Scientist: The target is a bacterial DUF4242 domain-containing protein: MHRYMVVRTFPAGALAGLDAAGKKAVNKCNSTHNVKWVYSYANADKTKTFCIYEGPNEQAIRDAAASNKIPVDDIIEIPVVLKPK

The starting antibody Fv, numbered sequentially along each chain (HC and LC), is: VH: DVQLQESGPSLVKPSQTLSLTCSVTGDSDGDFVLSWIRKFPGNRLEYMGYVNFLGLFMYNPSLKSRISITRDTSKNQYYLDLNSVTTEDTATYYCANDYVGYWGQGTLVTVSA VL: DIVLTQSPATLSVTPGNSVSLSCRASQSRISIEHWYQQKSHESPRLLIKFKNRRTSGIPSRFSGSGSGTDFTLSINSVETEDFGMYFCQQDYNFRTTFGGGTKLEIK

Predicted complex (target, then binder):
């Protein structure tokens, strides 16, 4: 399993409907690809997200996004952790 | 298992709005990506658009000014509206989760004066 | 727009023989390829997703391969139940398109 950052751009308001059911659906779909959504950061209006994922390879991350029908701007493998201490 | 069923009129006049409903039943907990796909006479398939479980919807650019895909999660129903139809919109219309492989039976809609 | 060209348009085969169905993309961008079977009076059935992953319940005689712009669905030892239409699909950047189909028929 490897760690990836996925960059996404959304139309305004696209994430307004995200709720527990939607998150459950994302997680269910990701699990069929051996992909795990860990957490995301978003800008204030939620039009740009930076999502942390775990998966076997980049293609699995892309396939999961395609199955979920959510956008991907870029996928960057981020195996190194830099801590302030 | 999940079952999808299209419903709506089988005959629509030119310039009217074609409106279809997809009802989803079975094991799904409303966590469904729903696509609309149509098959023209001559066996050509066209992907019309989708709505996902985030409420994000995307439309085929060739249809973008005429198409609307919406959902009612409380009823587990999805809707297709296609405005200003012509005889070229005559097709069999399917609702589907095409990546999981669940498809409705399809409904033939004829656009005729 | 990515155009998918399937060939041949019609493929006649004697049951027991093996066949390959071709799907060619108009652009060399990253493509996700899926394959569907549609028999007469039935809805499309997803056979292969993401180039080479069989959907649950699809017999092992079906396999997918390809890279770049050239993709292939292979059917080893065609059975009488396999006759019908076959479509390829790509999904890249919210642009989903289908190929024109290949009709697999008994020789």
């Amino acid at each position: 399993m490897h760690r990836y950052m996925v960059v996404r751009t959304f139309p305004a308001g696209a994430l307004a409907g995200l709720d527990a059911a939607g998150k459950k659906a994302v997680n269910k779909c990701n699990s069929t690809h051996n992909v795990k959504w860990v957490y995301s950061y978003a800008n204030a209006d939620k039009t740009k997200t930076f999502c942390i994922y775990e998966g076997p390879n980049e293609q699995a991350i892309r396939d999961a996004a395609a199955s979920n029908k959510i956008p991907v701007d870029d996928i960057i493998e981020i195996p190194v952790v830099l801590k302030p201490k | 298992d999940v079952q999808l069923q299209e419903s709506g009129p089988s005959l629509v006049k030119p310039s009217q709005t074609l409106s279809l409903t997809c009802s989803v039943t079975g094991d799904s907990d409303g966590d469904f990506v729903l696509s609309w796909i149509r098959k023209f006479p001559g066996n050509r398939l066209e992907y019309m658009g989708y709505v996902n479980f985030l409420g994000l919807f995307m439309y085929n650019p060739s249809l973008k000014s005429r198409i609307s895909i919406t959902r009612d999660t409380s009823k587990n129903q999805y809707y297709l509206d296609l405005n200003s139809v012509t005889t070229e919109d005559t097709a069999t219309y399917y609702c589907a989760n095409d990546y999981v492989g669940y498809w409705g039976q399809g409904t033939l809609v004829t656009v005729s004066a | 727009d990515i155009v998918l060209t399937q060939s041949p348009a019609t493929l006649s085969v004697t049951p027991g023989n093996s066949v390959s169905l071709s799907c060619r993309a108009s652009q060399s961008r990253i493509s996700i390829e899926h394959w569907y079977q549609q028999k007469s009076h039935e809805s499309p059935r997803l056979l292969i997703k993401f180039k080479n992953r069989r959907t649950s319940g699809i017999p092992s005689r079906f396999s997918g391969s390809g890279s770049g712009t050239d993709f292939t669905l292979s059917i080893n030892s065609v059975e009488t139940e396999d006759f019908g239409m076959y479509f390829c699909q790509q999904d890249y950047n919210f642009r989903t398109t289908f190929g024109g189909g290949t009709k697999l028929e008994i020789k």

Colleague: All structures and binding outcomes here are computer predictions, not measurements.

Scientist: Does HC D31R compromise binding?

Colleague: No, it's a predicted improvement, and this mutant becomes the incumbent. In CDR-H1, Asp31 pairs with target Lys28 and rests on Ala25. Arg31 instead forms a salt bridge with target Asp19 and lies against Ala21 and Gly22. Its length and positive charge probably suit that acidic partner.

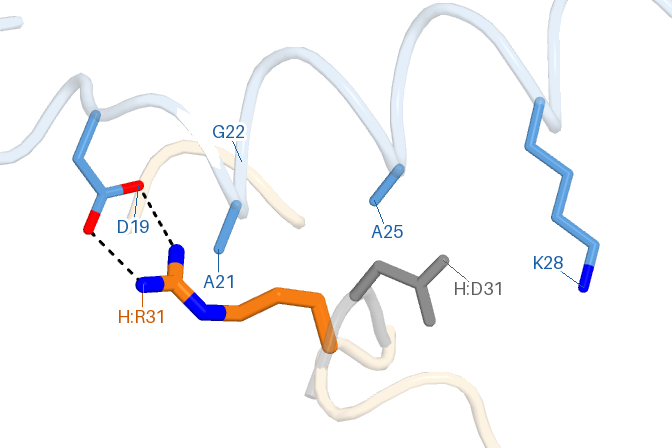
HC D31R, old side chain gray and new orange, with target Asp19, Ala21, Gly22 and Lys28 in blue. Each close-up shows one of several predicted models, with close polar atoms joined by dashes; only those that persist from model to model count as bonds in the text.

Scientist: Is it true, as a labmate thinks, that HC L54F/L56E binds more poorly than the incumbent?

Colleague: Yes, the prediction agrees, so we keep the incumbent. In CDR-H2, Phe54 adds target Leu15 to leucine's contacts with Leu18, Val26 and Ile70. Glu56 still touches target Phe10 and Ala14, but puts a charge on nonpolar surface, which may be costly. Salt bridges to target Lys69 and Asp63 also disappear.

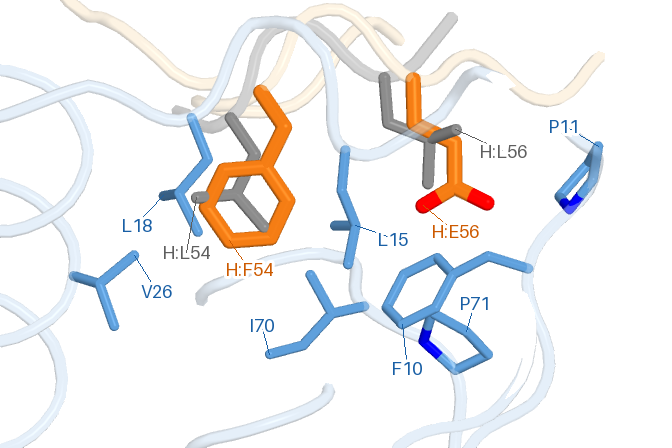
HC L54F/L56E with target Phe10, Leu15, Leu18, Val26 and Ile70.

Scientist: Does HC F53H cost us anything?

Colleague: No, predicted binding holds, and the incumbent stays. Phe53, in CDR-H2, lies against target Ala25, Val26, Cys29 and Asn68. Histidine gives up Cys29 but hydrogen-bonds to Asn68, perhaps an even trade.

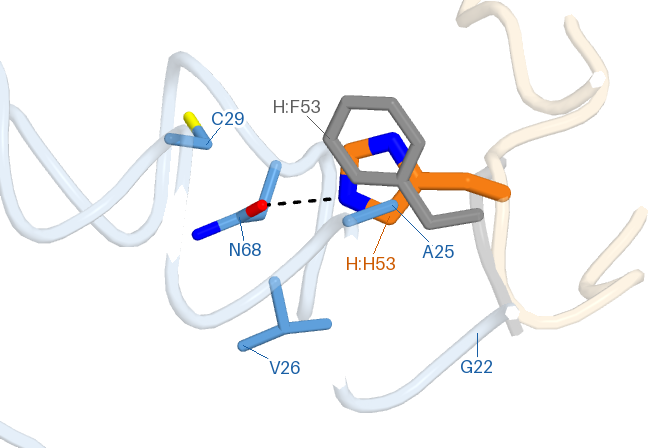
HC F53H with target Ala25, Val26, Cys29 and Asn68.

Scientist: Should I prioritize LC S31P/F94Y?

Colleague: There's no particular reason to; predicted binding is about the same. Serine and proline alike only graze target Gln59 from CDR-L1. In CDR-L3, either aromatic ring rests on target Pro71, so the hydroxyl seems to add little.

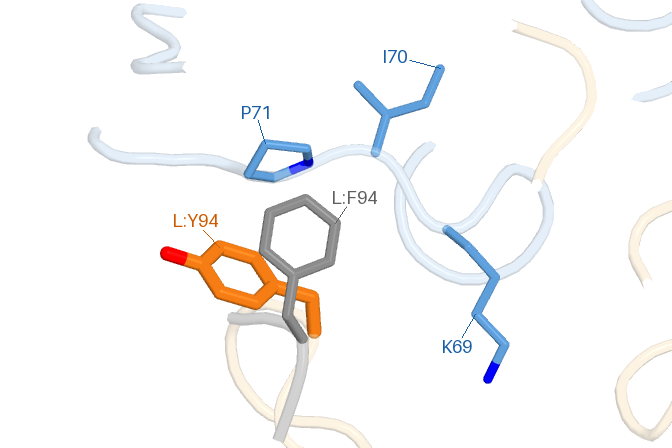
LC F94Y with target Lys69, Ile70 and Pro71.

Scientist: Is binding worse or better with HC F53V and LC S31G together?

Colleague: Neither, by the prediction, so we leave both out. The smaller Val53 keeps only target Ala25, and Gly31 loses a faint contact with target Gln59. HC Val33 picks up target Asn68, which might compensate.

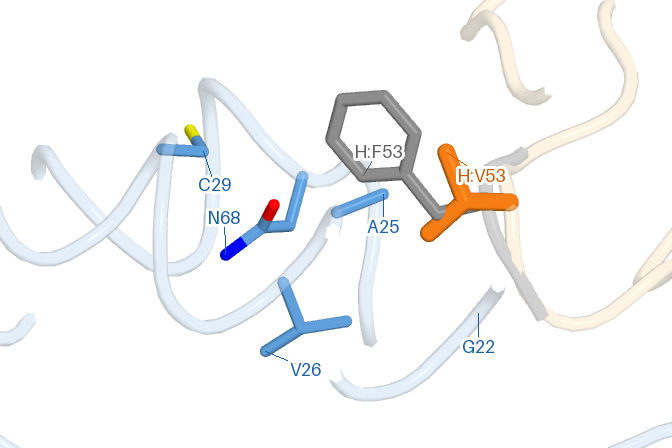
HC F53V with target Ala25, Val26, Cys29 and Asn68.

Scientist: Does HC L54F alone compromise binding?

Colleague: No, it's a computed improvement, and we carry it forward. The larger ring reaches target Leu15 while keeping Leu18, Val26 and Ile70, probably filling this hydrophobic patch better. That points to HC L56E as the liability in the earlier pair.

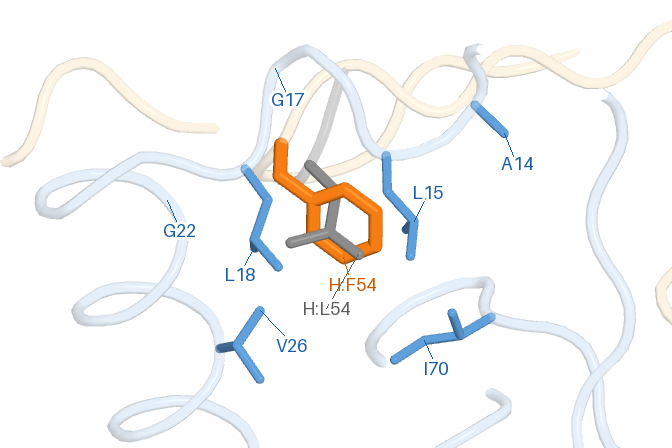
HC L54F with target Leu15, Leu18, Val26 and Ile70.

Scientist: My labmate expects HC F53Y/F54S to bind more poorly than the incumbent. Your opinion?

Colleague: The prediction sides with your labmate, so we drop it. Tyr53 shifts from target Ala25 and Cys29 toward Leu18 and Ile70. Ser54 hydrogen-bonds to the target backbone at Ala14 and Gly17, but loses Val26 and Ile70. Polar bonds may be a poor substitute for the buried ring, though either mutation could contribute.

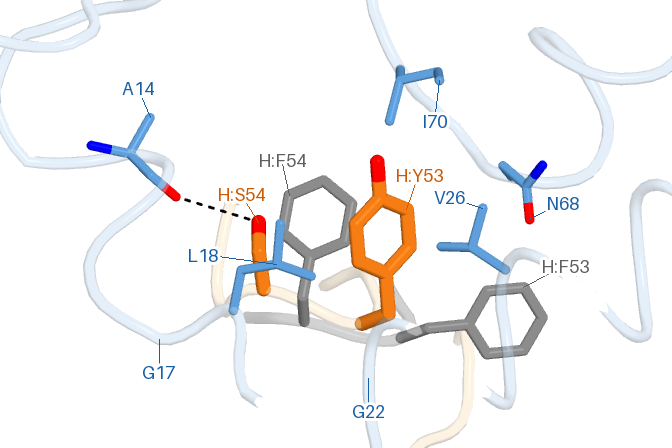
HC F53Y/F54S with target Ala14, Gly17, Leu18, Val26 and Ile70.

Scientist: Does HC F53M/M58K cost us any binding?

Colleague: No, predicted binding rises, and this is the new incumbent. Flexible Met53 keeps target Ala25, Val26 and Asn68 but releases Cys29, while HC Val33 gains Asn68. Position 58, also in CDR-H2, has no lasting target contact with either residue. The contacts don't explain the gain, and neither mutation can take sole credit.

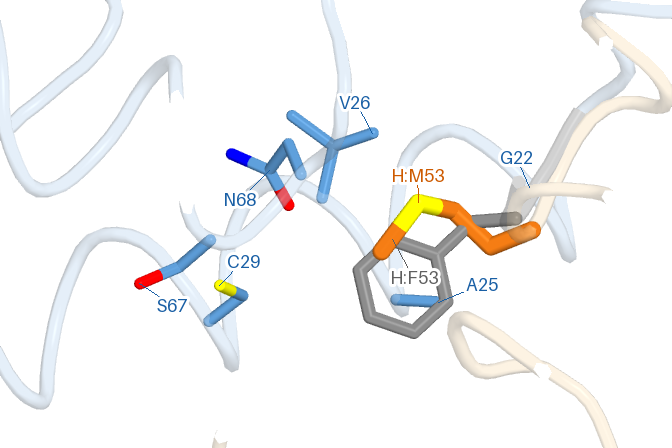
HC F53M with target Ala25, Val26, Cys29 and Asn68.

Scientist: Should I prioritize HC V33L?

Colleague: No, deprioritize it; predicted binding falls. At this CDR-H1 position, both residues touch target Asn68 and Lys69, so the contacts give no reason. The longer leucine may simply fit less comfortably.

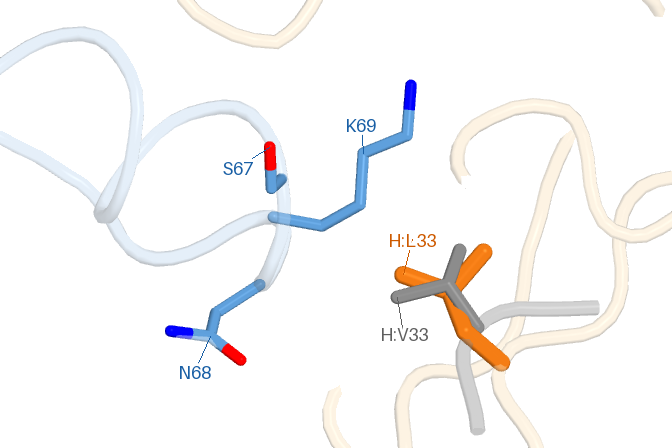
HC V33L with target Ser67, Asn68 and Lys69.

Scientist: Is binding worse or better with LC R53T?

Colleague: Neither; the prediction is about level, and the incumbent stands. Arg53 in CDR-L2 hydrogen-bonds to target His33, whereas the shorter threonine makes no stable contact. That bond appears dispensable.

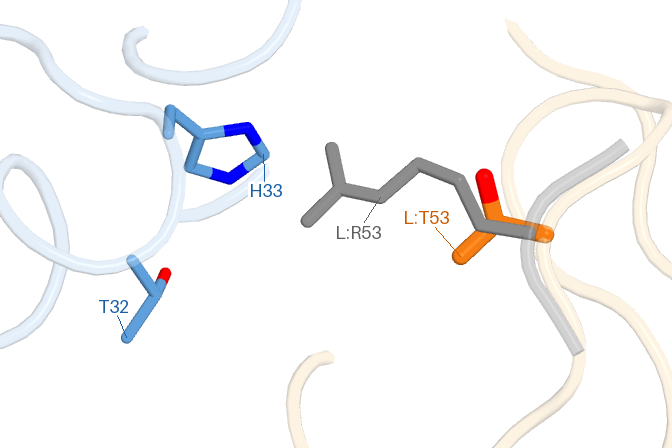
LC R53T with target Thr32 and His33.

Scientist: Does HC V33G compromise binding?

Colleague: Yes, in the prediction it does, so valine stays. Glycine has no side chain to lay against target Asn68 and Lys69. HC Tyr47 and Asp98 gain polar bonds to Lys69, but apparently these don't make up for the lost packing.

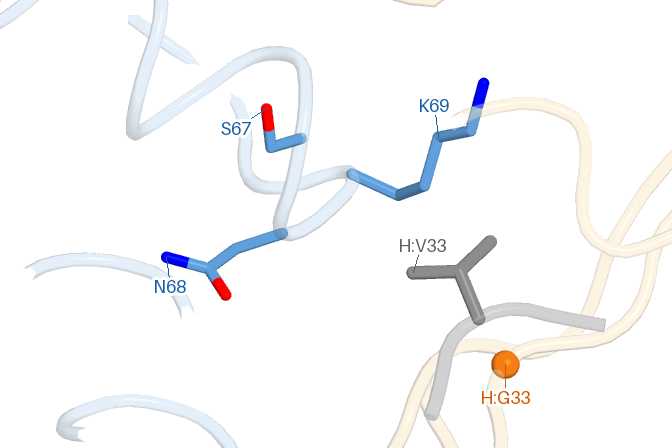
HC V33G with target Ser67, Asn68 and Lys69.

Scientist: Is my labmate right that HC F54T binds more poorly than the incumbent?

Colleague: Yes, it's predicted to be weaker, and we keep phenylalanine. Threonine touches only target Leu18, giving up Leu15, Val26 and Ile70. Taken with leucine and serine, this suggests the patch rewards a large hydrophobic side chain.

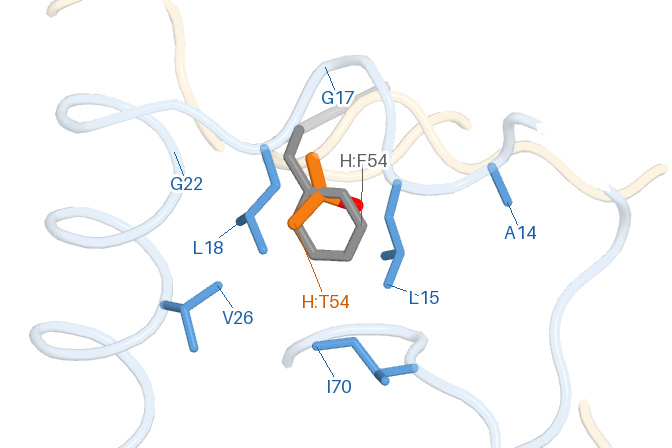
HC F54T with target Leu15, Leu18, Val26 and Ile70.

Scientist: Does combining HC L56R with LC D91A cost us anything?

Colleague: Yes, a great deal of predicted binding is lost, so we take neither. Arg56 leaves target Phe10, where leucine sits, and only brushes Lys69 and Pro71. Ala91 removes the CDR-L3 salt bridge to target Lys69. That lysine loses a counter-charge and gains a positive neighbour, a plausible penalty, but I can't divide the blame.

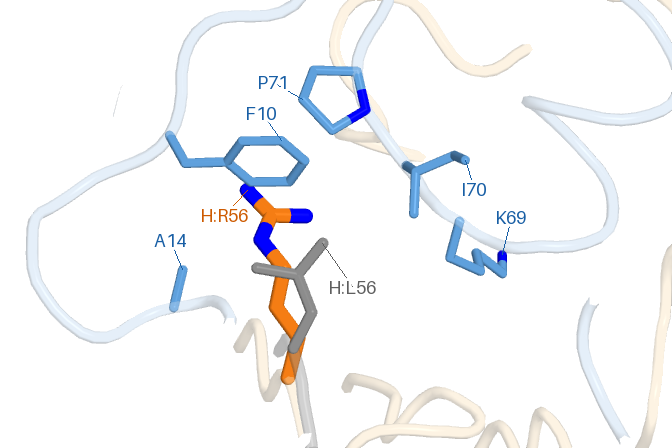
HC L56R with target Phe10, Lys69 and Pro71.

Scientist: Should I prioritize HC N52T?

Colleague: No, predicted binding falls sharply, so asparagine stays. Its amide hydrogen-bonds to the backbone of target Asn68, while threonine hardly reaches Asn68 or Lys69. HC Phe54 also loses target Val26, and HC Leu56 moves from target Phe10 to Ala14, so that bond may position the whole CDR-H2 loop.

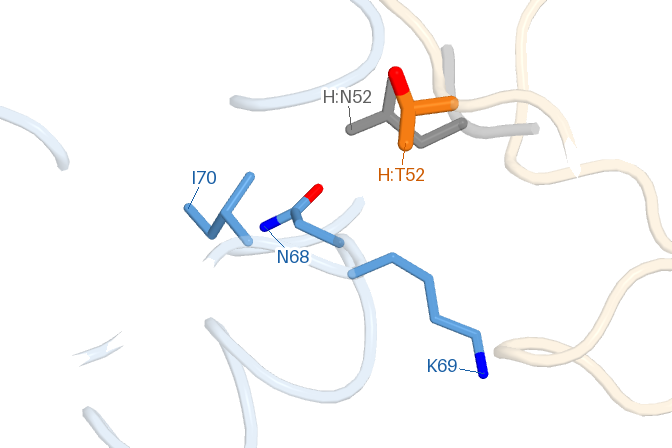
HC N52T with target Asn68, Lys69 and Ile70.

Scientist: Is binding worse or better with LC K51I?

Colleague: Neither; computed binding is about the same, and we don't adopt it. Neither residue at this CDR-L2 position stays in touch with the target, which probably explains the indifference.

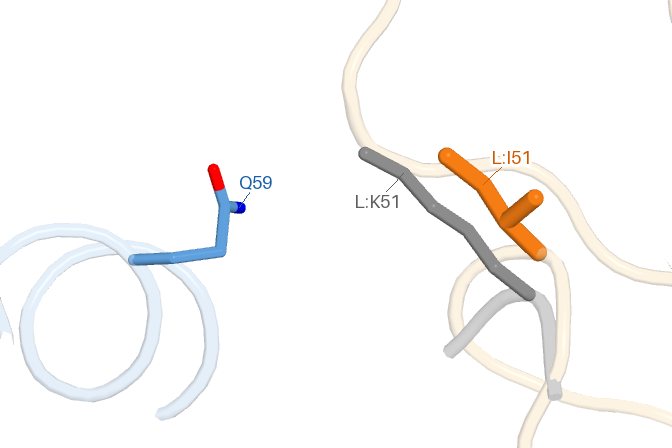
LC K51I with target Gln59.

Scientist: Does HC V33T compromise binding?

Colleague: Yes, it's predicted to, and the incumbent remains. Threonine has nearly valine's shape, but swaps a methyl for a hydroxyl, keeping target Lys69 and losing Asn68. Since leucine and glycine also fare worse, both size and nonpolar character seem to matter.

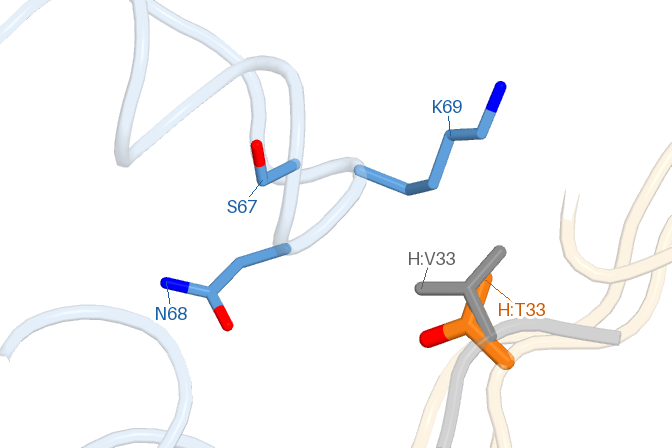
HC V33T with target Ser67, Asn68 and Lys69.

Scientist: Does HC R31V bind more poorly than the incumbent, as my labmate thinks?

Colleague: Yes, far more poorly in the prediction. Valine loses the salt bridge to target Asp19 and the contact with Ala21, and just skims Ala25. HC Met53 also slips off target Val26 and Asn68. New salt bridges from HC Asp27 and Asp29 to target Lys28 and Lys24 apparently can't replace what arginine provides.

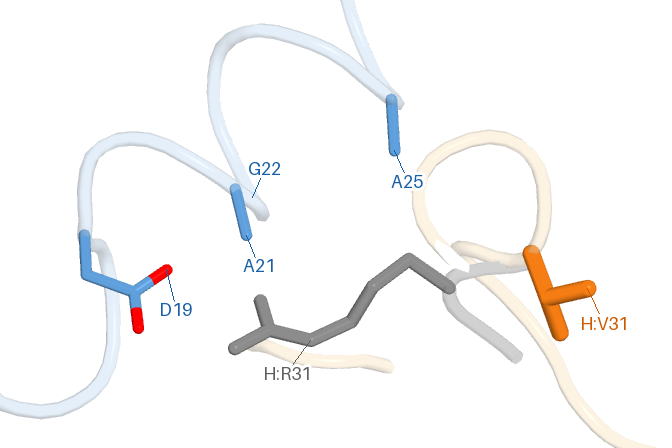
HC R31V with target Asp19, Ala21, Gly22 and Ala25.

Scientist: Which design is best overall?

Colleague: The incumbent, HC D31R/F53M/L54F/M58K, with the LC unchanged. It has a confidently modelled interface and is predicted to bind far better than the start.

Its sequence is: VH: DVQLQESGPSLVKPSQTLSLTCSVTGDSDGRFVLSWIRKFPGNRLEYMGYVNMFGLFKYNPSLKSRISITRDTSKNQYYLDLNSVTTEDTATYYCANDYVGYWGQGTLVTVSA VL: DIVLTQSPATLSVTPGNSVSLSCRASQSRISIEHWYQQKSHESPRLLIKFKNRRTSGIPSRFSGSGSGTDFTLSINSVETEDFGMYFCQQDYNFRTTFGGGTKLEIK

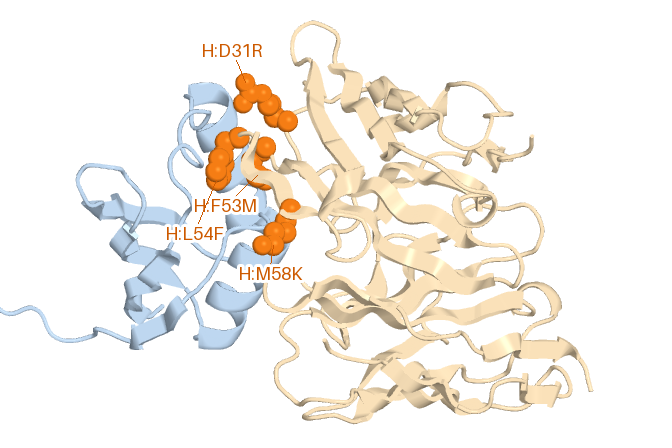
The final complex, target pale blue and binder pale orange, with side chains that differ from the start as orange spheres.

Scientist: So what does this target want from a binder?

Colleague: The predictions favor four HC features: a long, positive Arg31 for target Asp19; a compact, nonpolar Val33 against target Asn68 and Lys69; the Asn52 amide for the backbone of target Asn68; and a large, hydrophobic Phe54 across target Leu15, Leu18, Val26 and Ile70. They also support keeping HC Leu56 on target Phe10 and LC Asp91 paired with target Lys69, though that evidence comes from paired mutations.

HC position 53 is more forgiving, with methionine favored in combination with Lys58, and LC positions 31, 51, 53 and 94 tolerate the substitutions tried. The predictions argue against shortening HC Arg31, replacing HC Val33 or Asn52, placing a small polar residue at HC 54, or putting a charge at HC 56.